# Substitutions in an antibody Fv designed against a putative nucleic acid-binding protein

The target was a putative nucleic acid-binding protein from Chelatococcus.

Target sequence: MTSPTKVYCDTNIFIAAMEMQGGLSDQAWQVLDAVDEGRLVAVTSELSLAEVLVKPLAARDRKLADSYEGLIASRSCFEVLAVERAVLVRAASLRADRPGLKLPDAIHVATALSGECRFFPTTDKRLAVPPPLTALDLGPHLLQKIVRGAP

Starting Fv, numbered sequentially along each chain: VH: QVQLVESGGGVVQPGRSLRLSCAASGFFILLYDMHWVRQAPGKGLEWVAVMKFPYNDTDYVDSVKGRFTISRDNSKNTLYLQMNRLRAEDTAVYYCARDTREIDPDTGRYIRAGMGVWGQGTTVTVSS VL: DIQMTQSPSSLSASVGDRVTITCRASQGISKKLGWYQQKPGKAPKRLIYAASNLQSGVPSRFSGSGSGTEFTLTISSVQPEDFVTYYCLQGYSTPFTFGGGTKVEIK

A model of the two together, with the target as the first chain:
Amino acid sequence: MTSPTKVYCDTNIFIAAMEMQGGLSDQAWQVLDAVDEGRLVAVTSELSLAEVLVKPLAARDRKLADSYEGLIASRSCFEVLAVERAVLVRAASLRADRPGLKLPDAIHVATALSGECRFFPTTDKRLAVPPPLTALDLGPHLLQKIVRGAP
Amino acid sequence: QVQLVESGGGVVQPGRSLRLSCAASGFFILLYDMHWVRQAPGKGLEWVAVMKFPYNDTDYVDSVKGRFTISRDNSKNTLYLQMNRLRAEDTAVYYCARDTREIDPDTGRYIRAGMGVWGQGTTVTVSS
Amino acid sequence: DIQMTQSPSSLSASVGDRVTITCRASQGISKKLGWYQQKPGKAPKRLIYAASNLQSGVPSRFSGSGSGTEFTLTISSVQPEDFVTYYCLQGYSTPFTFGGGTKVEIK
Repeated sequence: MTSPTKVYCDTNIFIAAMEMQGGLSDQAWQVLDAVDEGRLVAVTSELSLAEVLVKPLAARDRKLADSYEGLIASRSCFEVLAVERAVLVRAASLRADRPGLKLPDAIHVATALSGECRFFPTTDKRLAVPPPLTALDLGPHLLQKIVRGAP
Repeated sequence: QVQLVESGGGVVQPGRSLRLSCAASGFFILLYDMHWVRQAPGKGLEWVAVMKFPYNDTDYVDSVKGRFTISRDNSKNTLYLQMNRLRAEDTAVYYCARDTREIDPDTGRYIRAGMGVWGQGTTVTVSS
Repeated sequence: DIQMTQSPSSLSASVGDRVTITCRASQGISKKLGWYQQKPGKAPKRLIYAASNLQSGVPSRFSGSGSGTEFTLTISSVQPEDFVTYYCLQGYSTPFTFGGGTKVEIK
């Protein structure tokens, strides 16, 4: 039995699922449901929690904030990794090699590498990820691409 | 494997309370609309309550409003139905059910398609 | 509240017959209707979602149609295991409501 494919979920997947409607939300939920049912393994960073909470806290939307805190918690097939020193050092190296890479993105990419993820869904077409990661467009047929091993 | 298992049913006198539990496995209960449905002996199905994702909004059938409370404990992956001031007409098999998200082939959308996963039920009998 | 009127309440059929069950909603519910099968002593099982979509694993002899207020479940050729009870359920607004059920009996 082969291990399920690992996918990195950054802040954009969670926001698409919880706060958007239409195609991006549908794609995000298909991935999250696949993870929840054990067909995929997902990794994210504790940084994702800090990023998703800003808007609901500013709006005093306690219910949405509580839902994000529940969603972004480690469980079967879903790993939330700490932002440890080794991740930060790798993020700095990634930024040294790519001056336009912002620190939050570098931490997410470094976390995806630490978690041994295969795919990195993103809305940013300019985001270059190092091997063995493969960036995927957060768009049509995302789950199919992940399950079949893209491209 | 996706599974729901109800427990906590029993025989109680009118006016007493019971708490039903629905243990979920193979999925995270937070991510779905969760329902209680009941069936009185020899009768049809009656929807009782829902707890909606993501805001935990709840609603109930009129006959149980003010007496029944749906809740969940995410750390135990368990849904509850607190039933207070029980009446003889509350006698039923109580089912826990999960809403499912499904592809609509006509539109390509990922829709909330109604109660697709069910437990096997737990029996509540309210009698003197 | 949305009332679901399911008819007939029972019917008799022979193996191989075409069976039709209807539900009428007291107001428009778009396609937010499911069809459920219940064997004696068992939990309900969803056959059809969103009025016409066959649940994975359900035999192709089952089909659903309708939108708005009128909905139909059809079994094109009834098999021995189909002589059980069927319910519709509207999922348009709370309180969600089942039809009264249809018991399909062997003739």

All structures and effects on binding were computational predictions rather than measurements.

## 1. Heavy Tyr110→Phe

Heavy Tyr110, in CDR-H3, lay against target Asp26, Trp29, Gln30 and Asp33, hydrogen-bonding to Asp33 and making a backbone hydrogen bond with Asp26. Replacing it with phenylalanine was predicted to be strongly deleterious, and the starting sequence remained the working design. The variant could not be placed reliably on the target. Because phenylalanine lacks only the hydroxyl, the bond to target Asp33 was probably important.

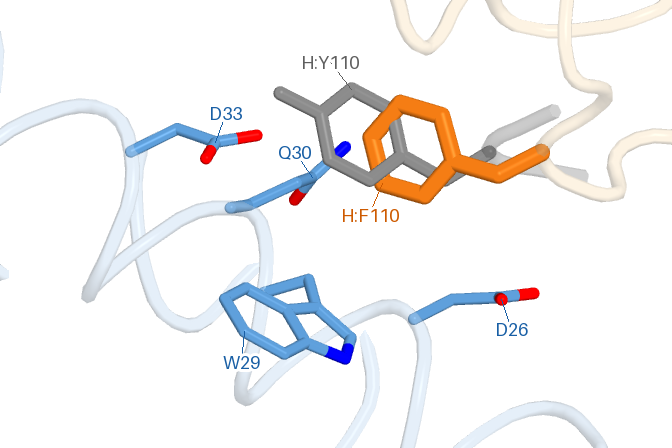
Heavy Tyr110→Phe beside target Asp26, Trp29, Gln30 and Asp33, with the old side chain in gray, the new one in orange and target residues in blue. Dashes in these pictures mark polar contacts in a single prediction; only those that persist from model to model count as bonds in the text.

## 2. Heavy Phe28→Met + Leu31→Asp + Ile103→Asp

In CDR-H1, heavy Phe28 rested on target Arg75 and made a backbone hydrogen bond with Asp36, while heavy Leu31 contacted target Trp29 and Asp36. Heavy Ile103, in CDR-H3, grazed target Gln30. The triple variant ranked far worse and was discarded. It gave no dependable binding geometry, and no single substitution could be blamed, although an aspartate at heavy position 31 may have been repelled by target Asp36.

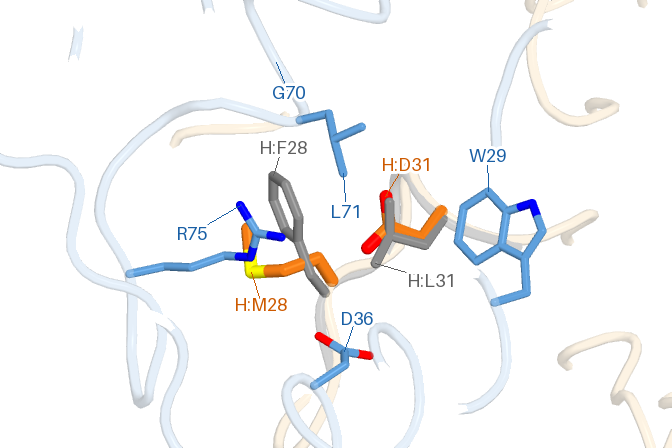
Heavy Leu31→Asp and Phe28→Met, superimposed on the earlier design's pose, near target Trp29, Asp36 and Arg75.

## 3. Heavy Leu31→Phe

Heavy Leu31, which sat against target Trp29 and Asp36, was enlarged to phenylalanine. Predicted binding was weaker, so leucine stayed. The ring touched target Trp29, Leu71 and Arg75 but not Asp36. Elsewhere, heavy Val2 and Tyr32 gained packing with target Glu37 and Asp33, respectively, and heavy Tyr55 gained a backbone hydrogen bond with target Lys63. These added contacts did not explain the decline.

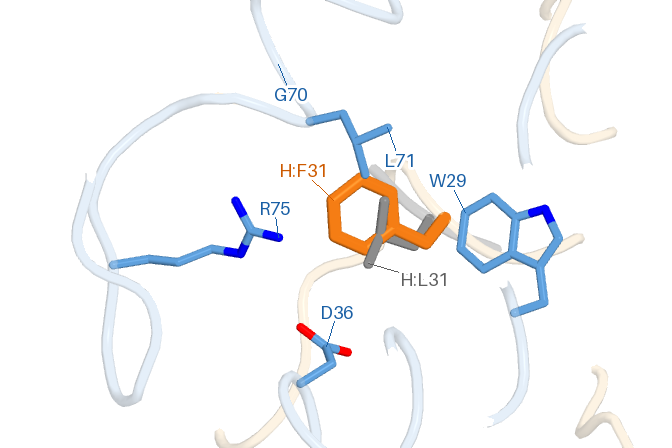
Heavy Leu31→Phe among target Trp29, Asp36, Gly70, Leu71 and Arg75.

## 4. Heavy Ile103→Thr

Heavy Ile103, only just in reach of target Gln30, was exchanged for the smaller, polar threonine. The substitution was predicted to be neutral and was not retained. Threonine made equally marginal contact, and heavy Tyr32 lost its hydrogen bond to target Asp33. The new hydroxyl apparently found no useful partner.

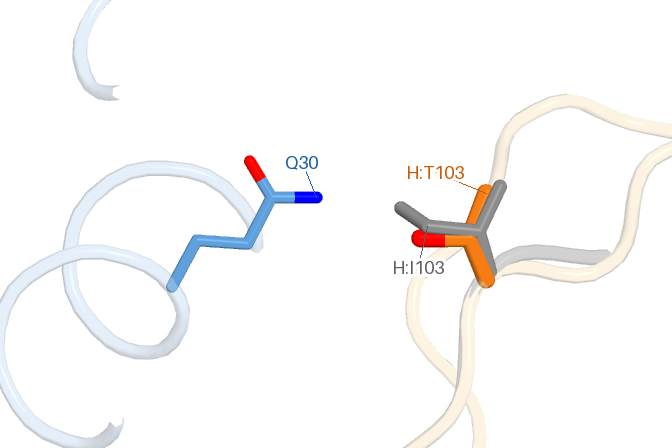
Heavy Ile103→Thr next to target Gln30.

## 5. Heavy Asp57→Glu

Heavy Asp57, in CDR-H2, formed a salt bridge with target Lys63; glutamate carried the same charge on a longer arm. The variant ranked about the same, and aspartate was kept. Glutamate had no lasting contact with the target, while heavy Ile103 settled against target Gln30. The salt bridge seemed to contribute little, as is common for ion pairs exposed to water.

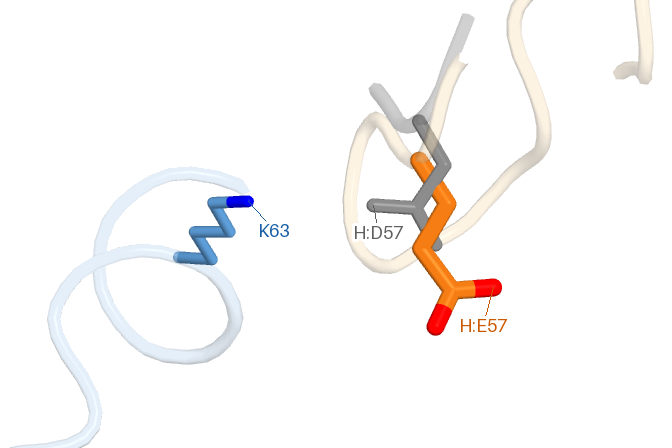
Heavy Asp57→Glu with target Lys63.

## 6. Heavy Ile103→Asp

Heavy Ile103, with its glancing contact to target Gln30, was changed to aspartate, this time alone. The modelled interaction got stronger, and the variant became the working design. Aspartate hydrogen-bonded to target Gln30, whose amide can donate to a carboxylate. Neither isoleucine nor threonine had made this bond, which plausibly explained the gain. The result also pointed to the CDR-H1 substitutions as the likelier problem in variant 2.

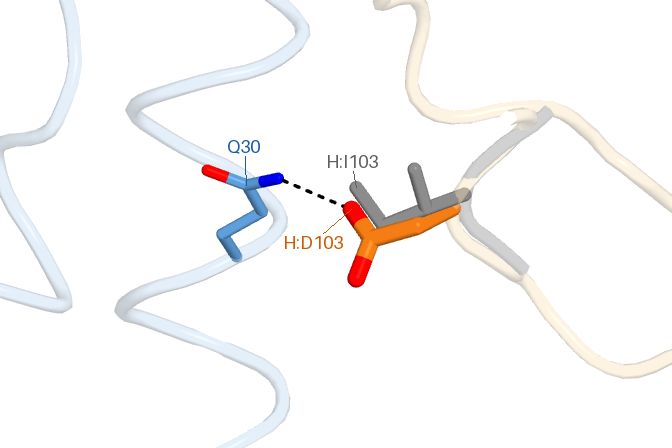
Heavy Ile103→Asp beside target Gln30.

## 7. Heavy Tyr110→Phe

Phenylalanine was tried again in the new background, where heavy Tyr110 still lay along target Asp26, Trp29, Gln30 and Asp33. Predicted binding was much weaker, and tyrosine was retained. This time the contacts could be read: the ring preserved those with target Asp26, Trp29 and Gln30 but lost both packing and hydrogen bonding with Asp33. New contacts from heavy Val2 and Arg98 to target Glu37, and from heavy Tyr32 to target Asp33, did not compensate. The hydroxyl again appeared to be a key anchor.

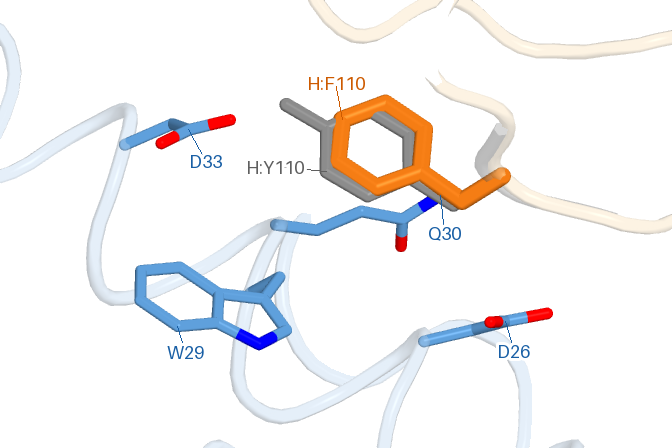
Heavy Tyr110→Phe with target Asp26, Trp29, Gln30 and Asp33.

## 8. Heavy Phe28→Thr + Thr58→Lys + Pro105→Ser

Heavy Phe28 leaned on target Arg75 and shared a backbone hydrogen bond with Asp36, whereas heavy Thr58 (CDR-H2) and Pro105 (CDR-H3) had no consistent target partners. The combination was predicted to boost binding, and all three substitutions were carried forward.

Heavy Thr28 preserved the old contacts and added hydrogen bonds to target Asp36 and Arg75; heavy Lys58 and Ser105 stayed unengaged. Heavy Leu31 shifted from target Trp29 to Leu71, and target Glu37 gained packing with heavy Val2 and a salt bridge with heavy Arg98. A hydroxyl can both donate and accept hydrogen bonds, so threonine may have suited its charged neighbours, but its effect was not separated from the other two.

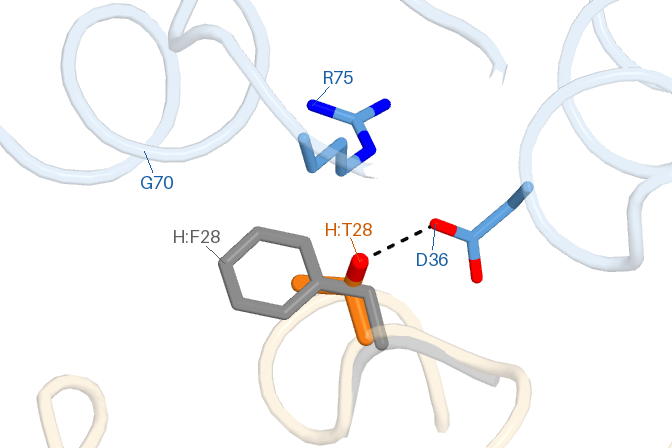
Heavy Phe28→Thr near target Asp36, Gly70 and Arg75.

## 9. Heavy Thr28→Asn

Asparagine replaced heavy Thr28, which hydrogen-bonded to target Asp36 and Arg75. This was predicted to diminish binding, so threonine remained. Asparagine kept the backbone bond with target Asp36 and the packing against Arg75 but lost the additional hydrogen bonds. Polarity alone seemed insufficient; the placement of the threonine hydroxyl probably mattered.

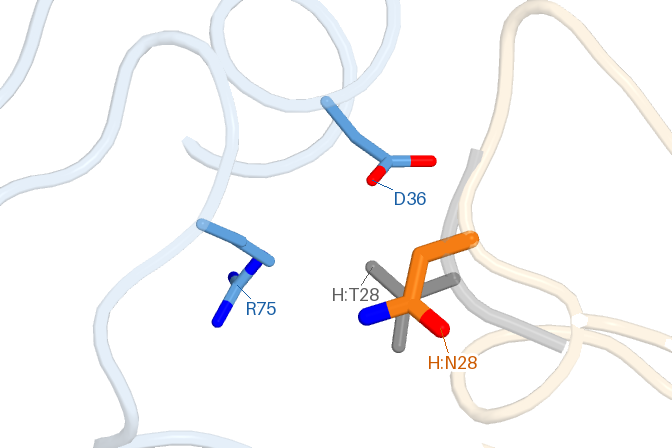
Heavy Thr28→Asn with target Asp36 and Arg75.

## 10. Heavy Ile29→Leu

Heavy Ile29, a CDR-H1 residue without persistent target contact, was swapped for its isomer leucine. Predicted binding was essentially unchanged, and the working design stood. Leucine did not engage the target either, and the loop presumably accommodated both shapes.

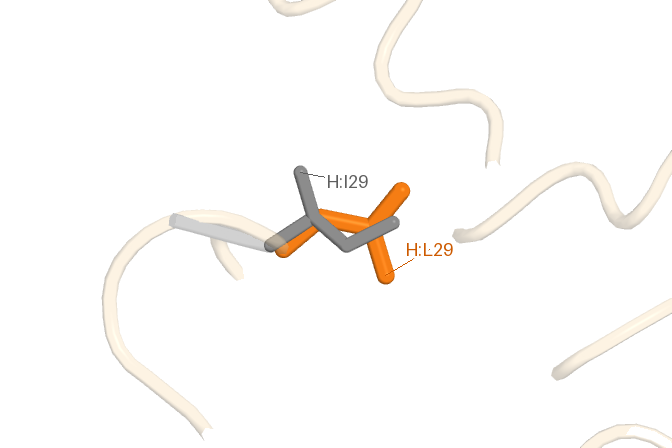
Heavy Ile29→Leu, with no target residue near enough to be shown.

## 11. Heavy Tyr55→Gln

Heavy Tyr55, in CDR-H2, lay against Lys63 and Leu64 on a target helix. Its replacement by glutamine was predicted to be neutral and was not adopted. Glutamine only brushed target Asp61, Lys63 and Leu64, suggesting that the aromatic packing had added little.

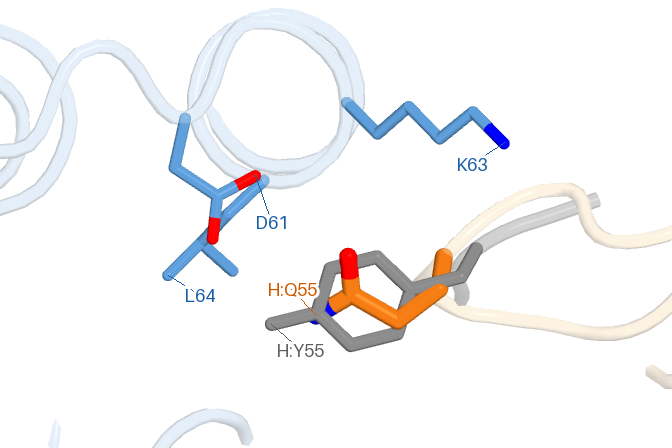
Heavy Tyr55→Gln near target Asp61, Lys63 and Leu64.

## 12. Heavy Arg101→Ile

Heavy Arg101, in CDR-H3, packed against target Trp29 and formed a salt bridge with Asp33. With isoleucine in its place, the variant ranked far worse and was dropped. No trustworthy arrangement of the complex emerged. A short, branched hydrocarbon could not pair with target Asp33 and may also have fitted poorly against Trp29, so both charge and reach could have mattered.

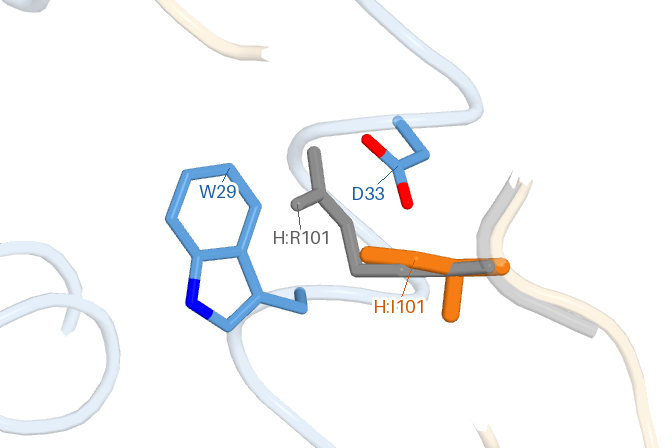
Heavy Arg101→Ile, superimposed on the earlier design's pose, with target Trp29 and Asp33.

## 13. Heavy Tyr55→Lys

A positive charge was introduced in place of heavy Tyr55, the neighbour of target Lys63 and Leu64. The modelled interaction was about as strong as before, and tyrosine stayed. Lysine still touched target Lys63 and formed a salt bridge with Asp61, in a target loop. That pair may have been weak, or may merely have offset the lost contact with target Leu64.

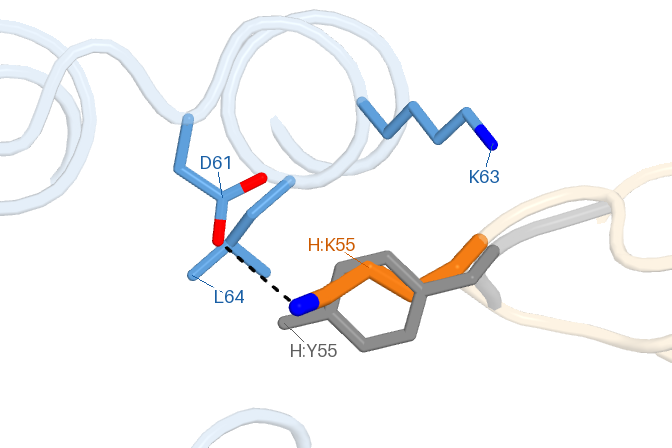
Heavy Tyr55→Lys beside target Asp61, Lys63 and Leu64.

## 14. Heavy Tyr32→His

Heavy Tyr32, in CDR-H1, hydrogen-bonded to target Asp33 and Asp36. Substituting histidine was predicted to be beneficial, and it entered the working design. Histidine only skimmed the two aspartates, and heavy Leu31 lost its packing against target Asp36. The contacts therefore did not account for the gain. One untested possibility was that a smaller ring eased crowding beside the target helix.

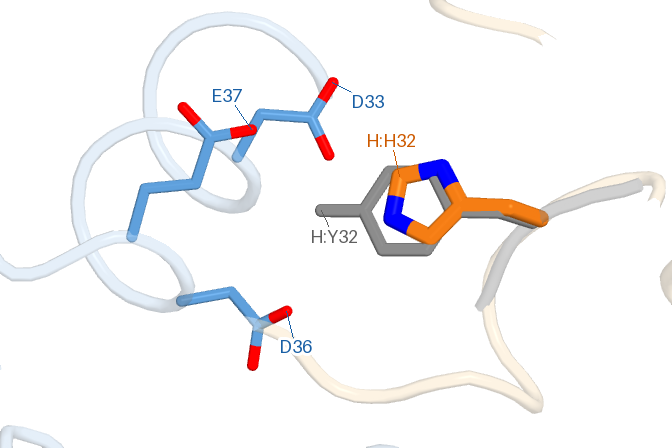
Heavy Tyr32→His with target Asp33, Asp36 and Glu37.

## 15. Heavy Tyr55→His

Heavy Tyr55, which now hydrogen-bonded to target Asp61 as well as touching Lys63 and Leu64, was changed to histidine. The variant ranked about level with the working design and was set aside. Histidine made only faint contact with these residues. Together with glutamine and lysine, it suggested a permissive position that contributed little.

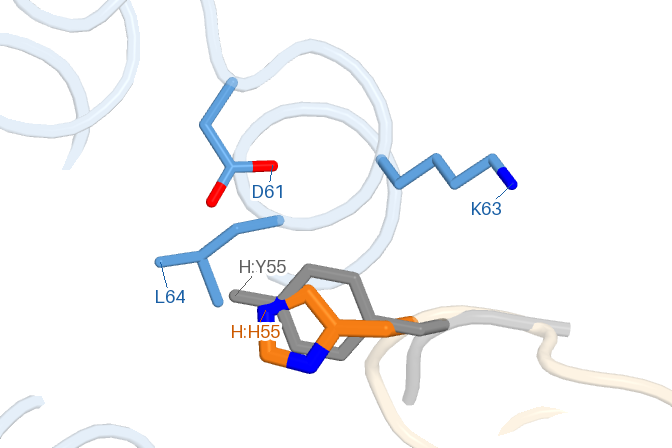
Heavy Tyr55→His near target Asp61, Lys63 and Leu64.

## 16. Heavy Leu31→Phe

Phenylalanine was revisited at heavy Leu31, which by this stage packed only against target Leu71. The substitution was predicted to be neutral, and leucine was kept. The ring spread across target Trp29, Asp36, Gly70, Leu71 and Arg75, yet broader contact again brought no advantage. Since the same substitution had ranked worse in variant 3, its cost apparently depended on the background, perhaps on the changes at nearby heavy positions 28 and 32.

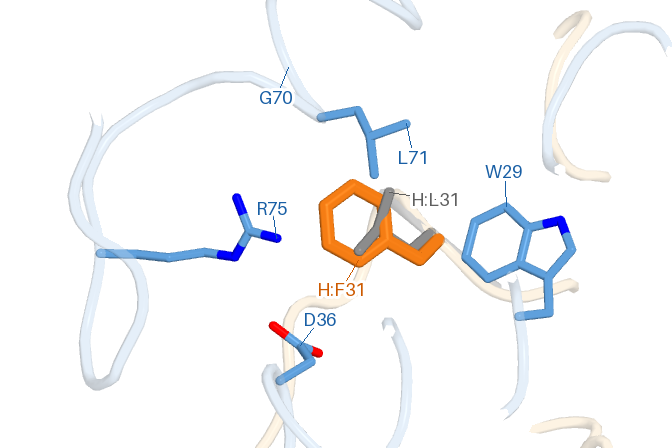
Heavy Leu31→Phe with target Trp29, Asp36, Gly70, Leu71 and Arg75.

## 17. Heavy Phe53→Lys

Heavy Phe53, in CDR-H2, nestled against target Met18 and Trp29. With lysine there, predicted binding was weaker, and the substitution was rejected. Lysine reached target Trp29 but not Met18. Heavy Leu31 moved from target Leu71 to Trp29 and Asp36, and heavy Asp57 paired with target Lys63. Heavy Val2 also left target Glu37, and heavy Tyr55 lost its bond to target Asp61. A flexible, charged side chain probably covered this hydrophobic patch less well than a ring.

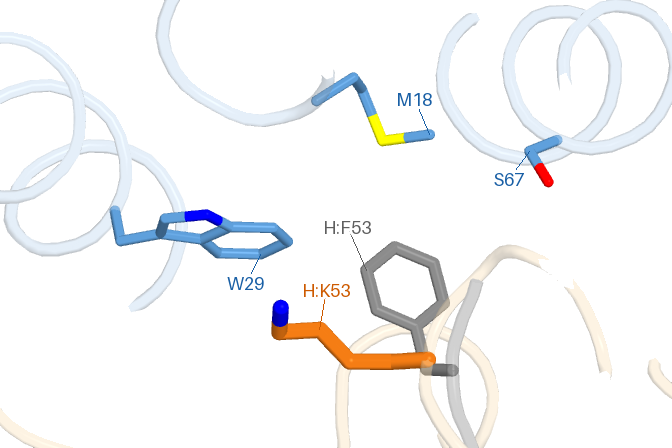
Heavy Phe53→Lys beside target Met18, Trp29 and Ser67.

## The final design and what the predictions favored

The best design was variant 14, carrying heavy Phe28→Thr + Tyr32→His + Thr58→Lys + Ile103→Asp + Pro105→Ser. It ranked far better than the start, and its interface was modelled with confidence.

Final sequence: VH: QVQLVESGGGVVQPGRSLRLSCAASGFTILLHDMHWVRQAPGKGLEWVAVMKFPYNDKDYVDSVKGRFTISRDNSKNTLYLQMNRLRAEDTAVYYCARDTREDDSDTGRYIRAGMGVWGQGTTVTVSS VL: DIQMTQSPSSLSASVGDRVTITCRASQGISKKLGWYQQKPGKAPKRLIYAASNLQSGVPSRFSGSGSGTEFTLTISSVQPEDFVTYYCLQGYSTPFTFGGGTKVEIK

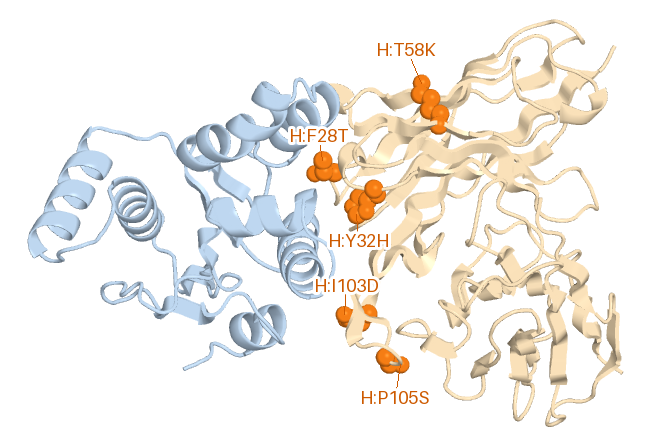
The final complex, with the target in pale blue, the binder in pale orange and side chains that differ from the start as orange spheres.

The predictions favored a binder that used its heavy chain to grip the acidic helical face running from target Asp26 to Glu37. CDR-H3 appeared to carry the interface, needing tyrosine at heavy position 110 and the long, positive arginine at 101, each packing against target Trp29 while bonding to Asp33. Aspartate was preferred at heavy position 103, opposite target Gln30. Heavy Arg109 and Arg98 paired with target Asp26 and Glu37, respectively, although neither was varied.

Around this core, the predictions favored an aromatic ring over lysine at heavy position 53, against target Met18 and Trp29, and threonine at heavy position 28, near target Asp36. Histidine was preferred to tyrosine at heavy position 32, and leucine sufficed at 31. Heavy positions 29, 55 and 57 tolerated the alternatives tried.

The predictions argued against removing the groups on heavy Tyr110 and Arg101 that met target Asp33, putting a positive charge at heavy position 53 and, less certainly, placing an acid at heavy position 31. Extra bulk at that position and a new salt bridge to target Asp61 added contacts without improving predicted binding.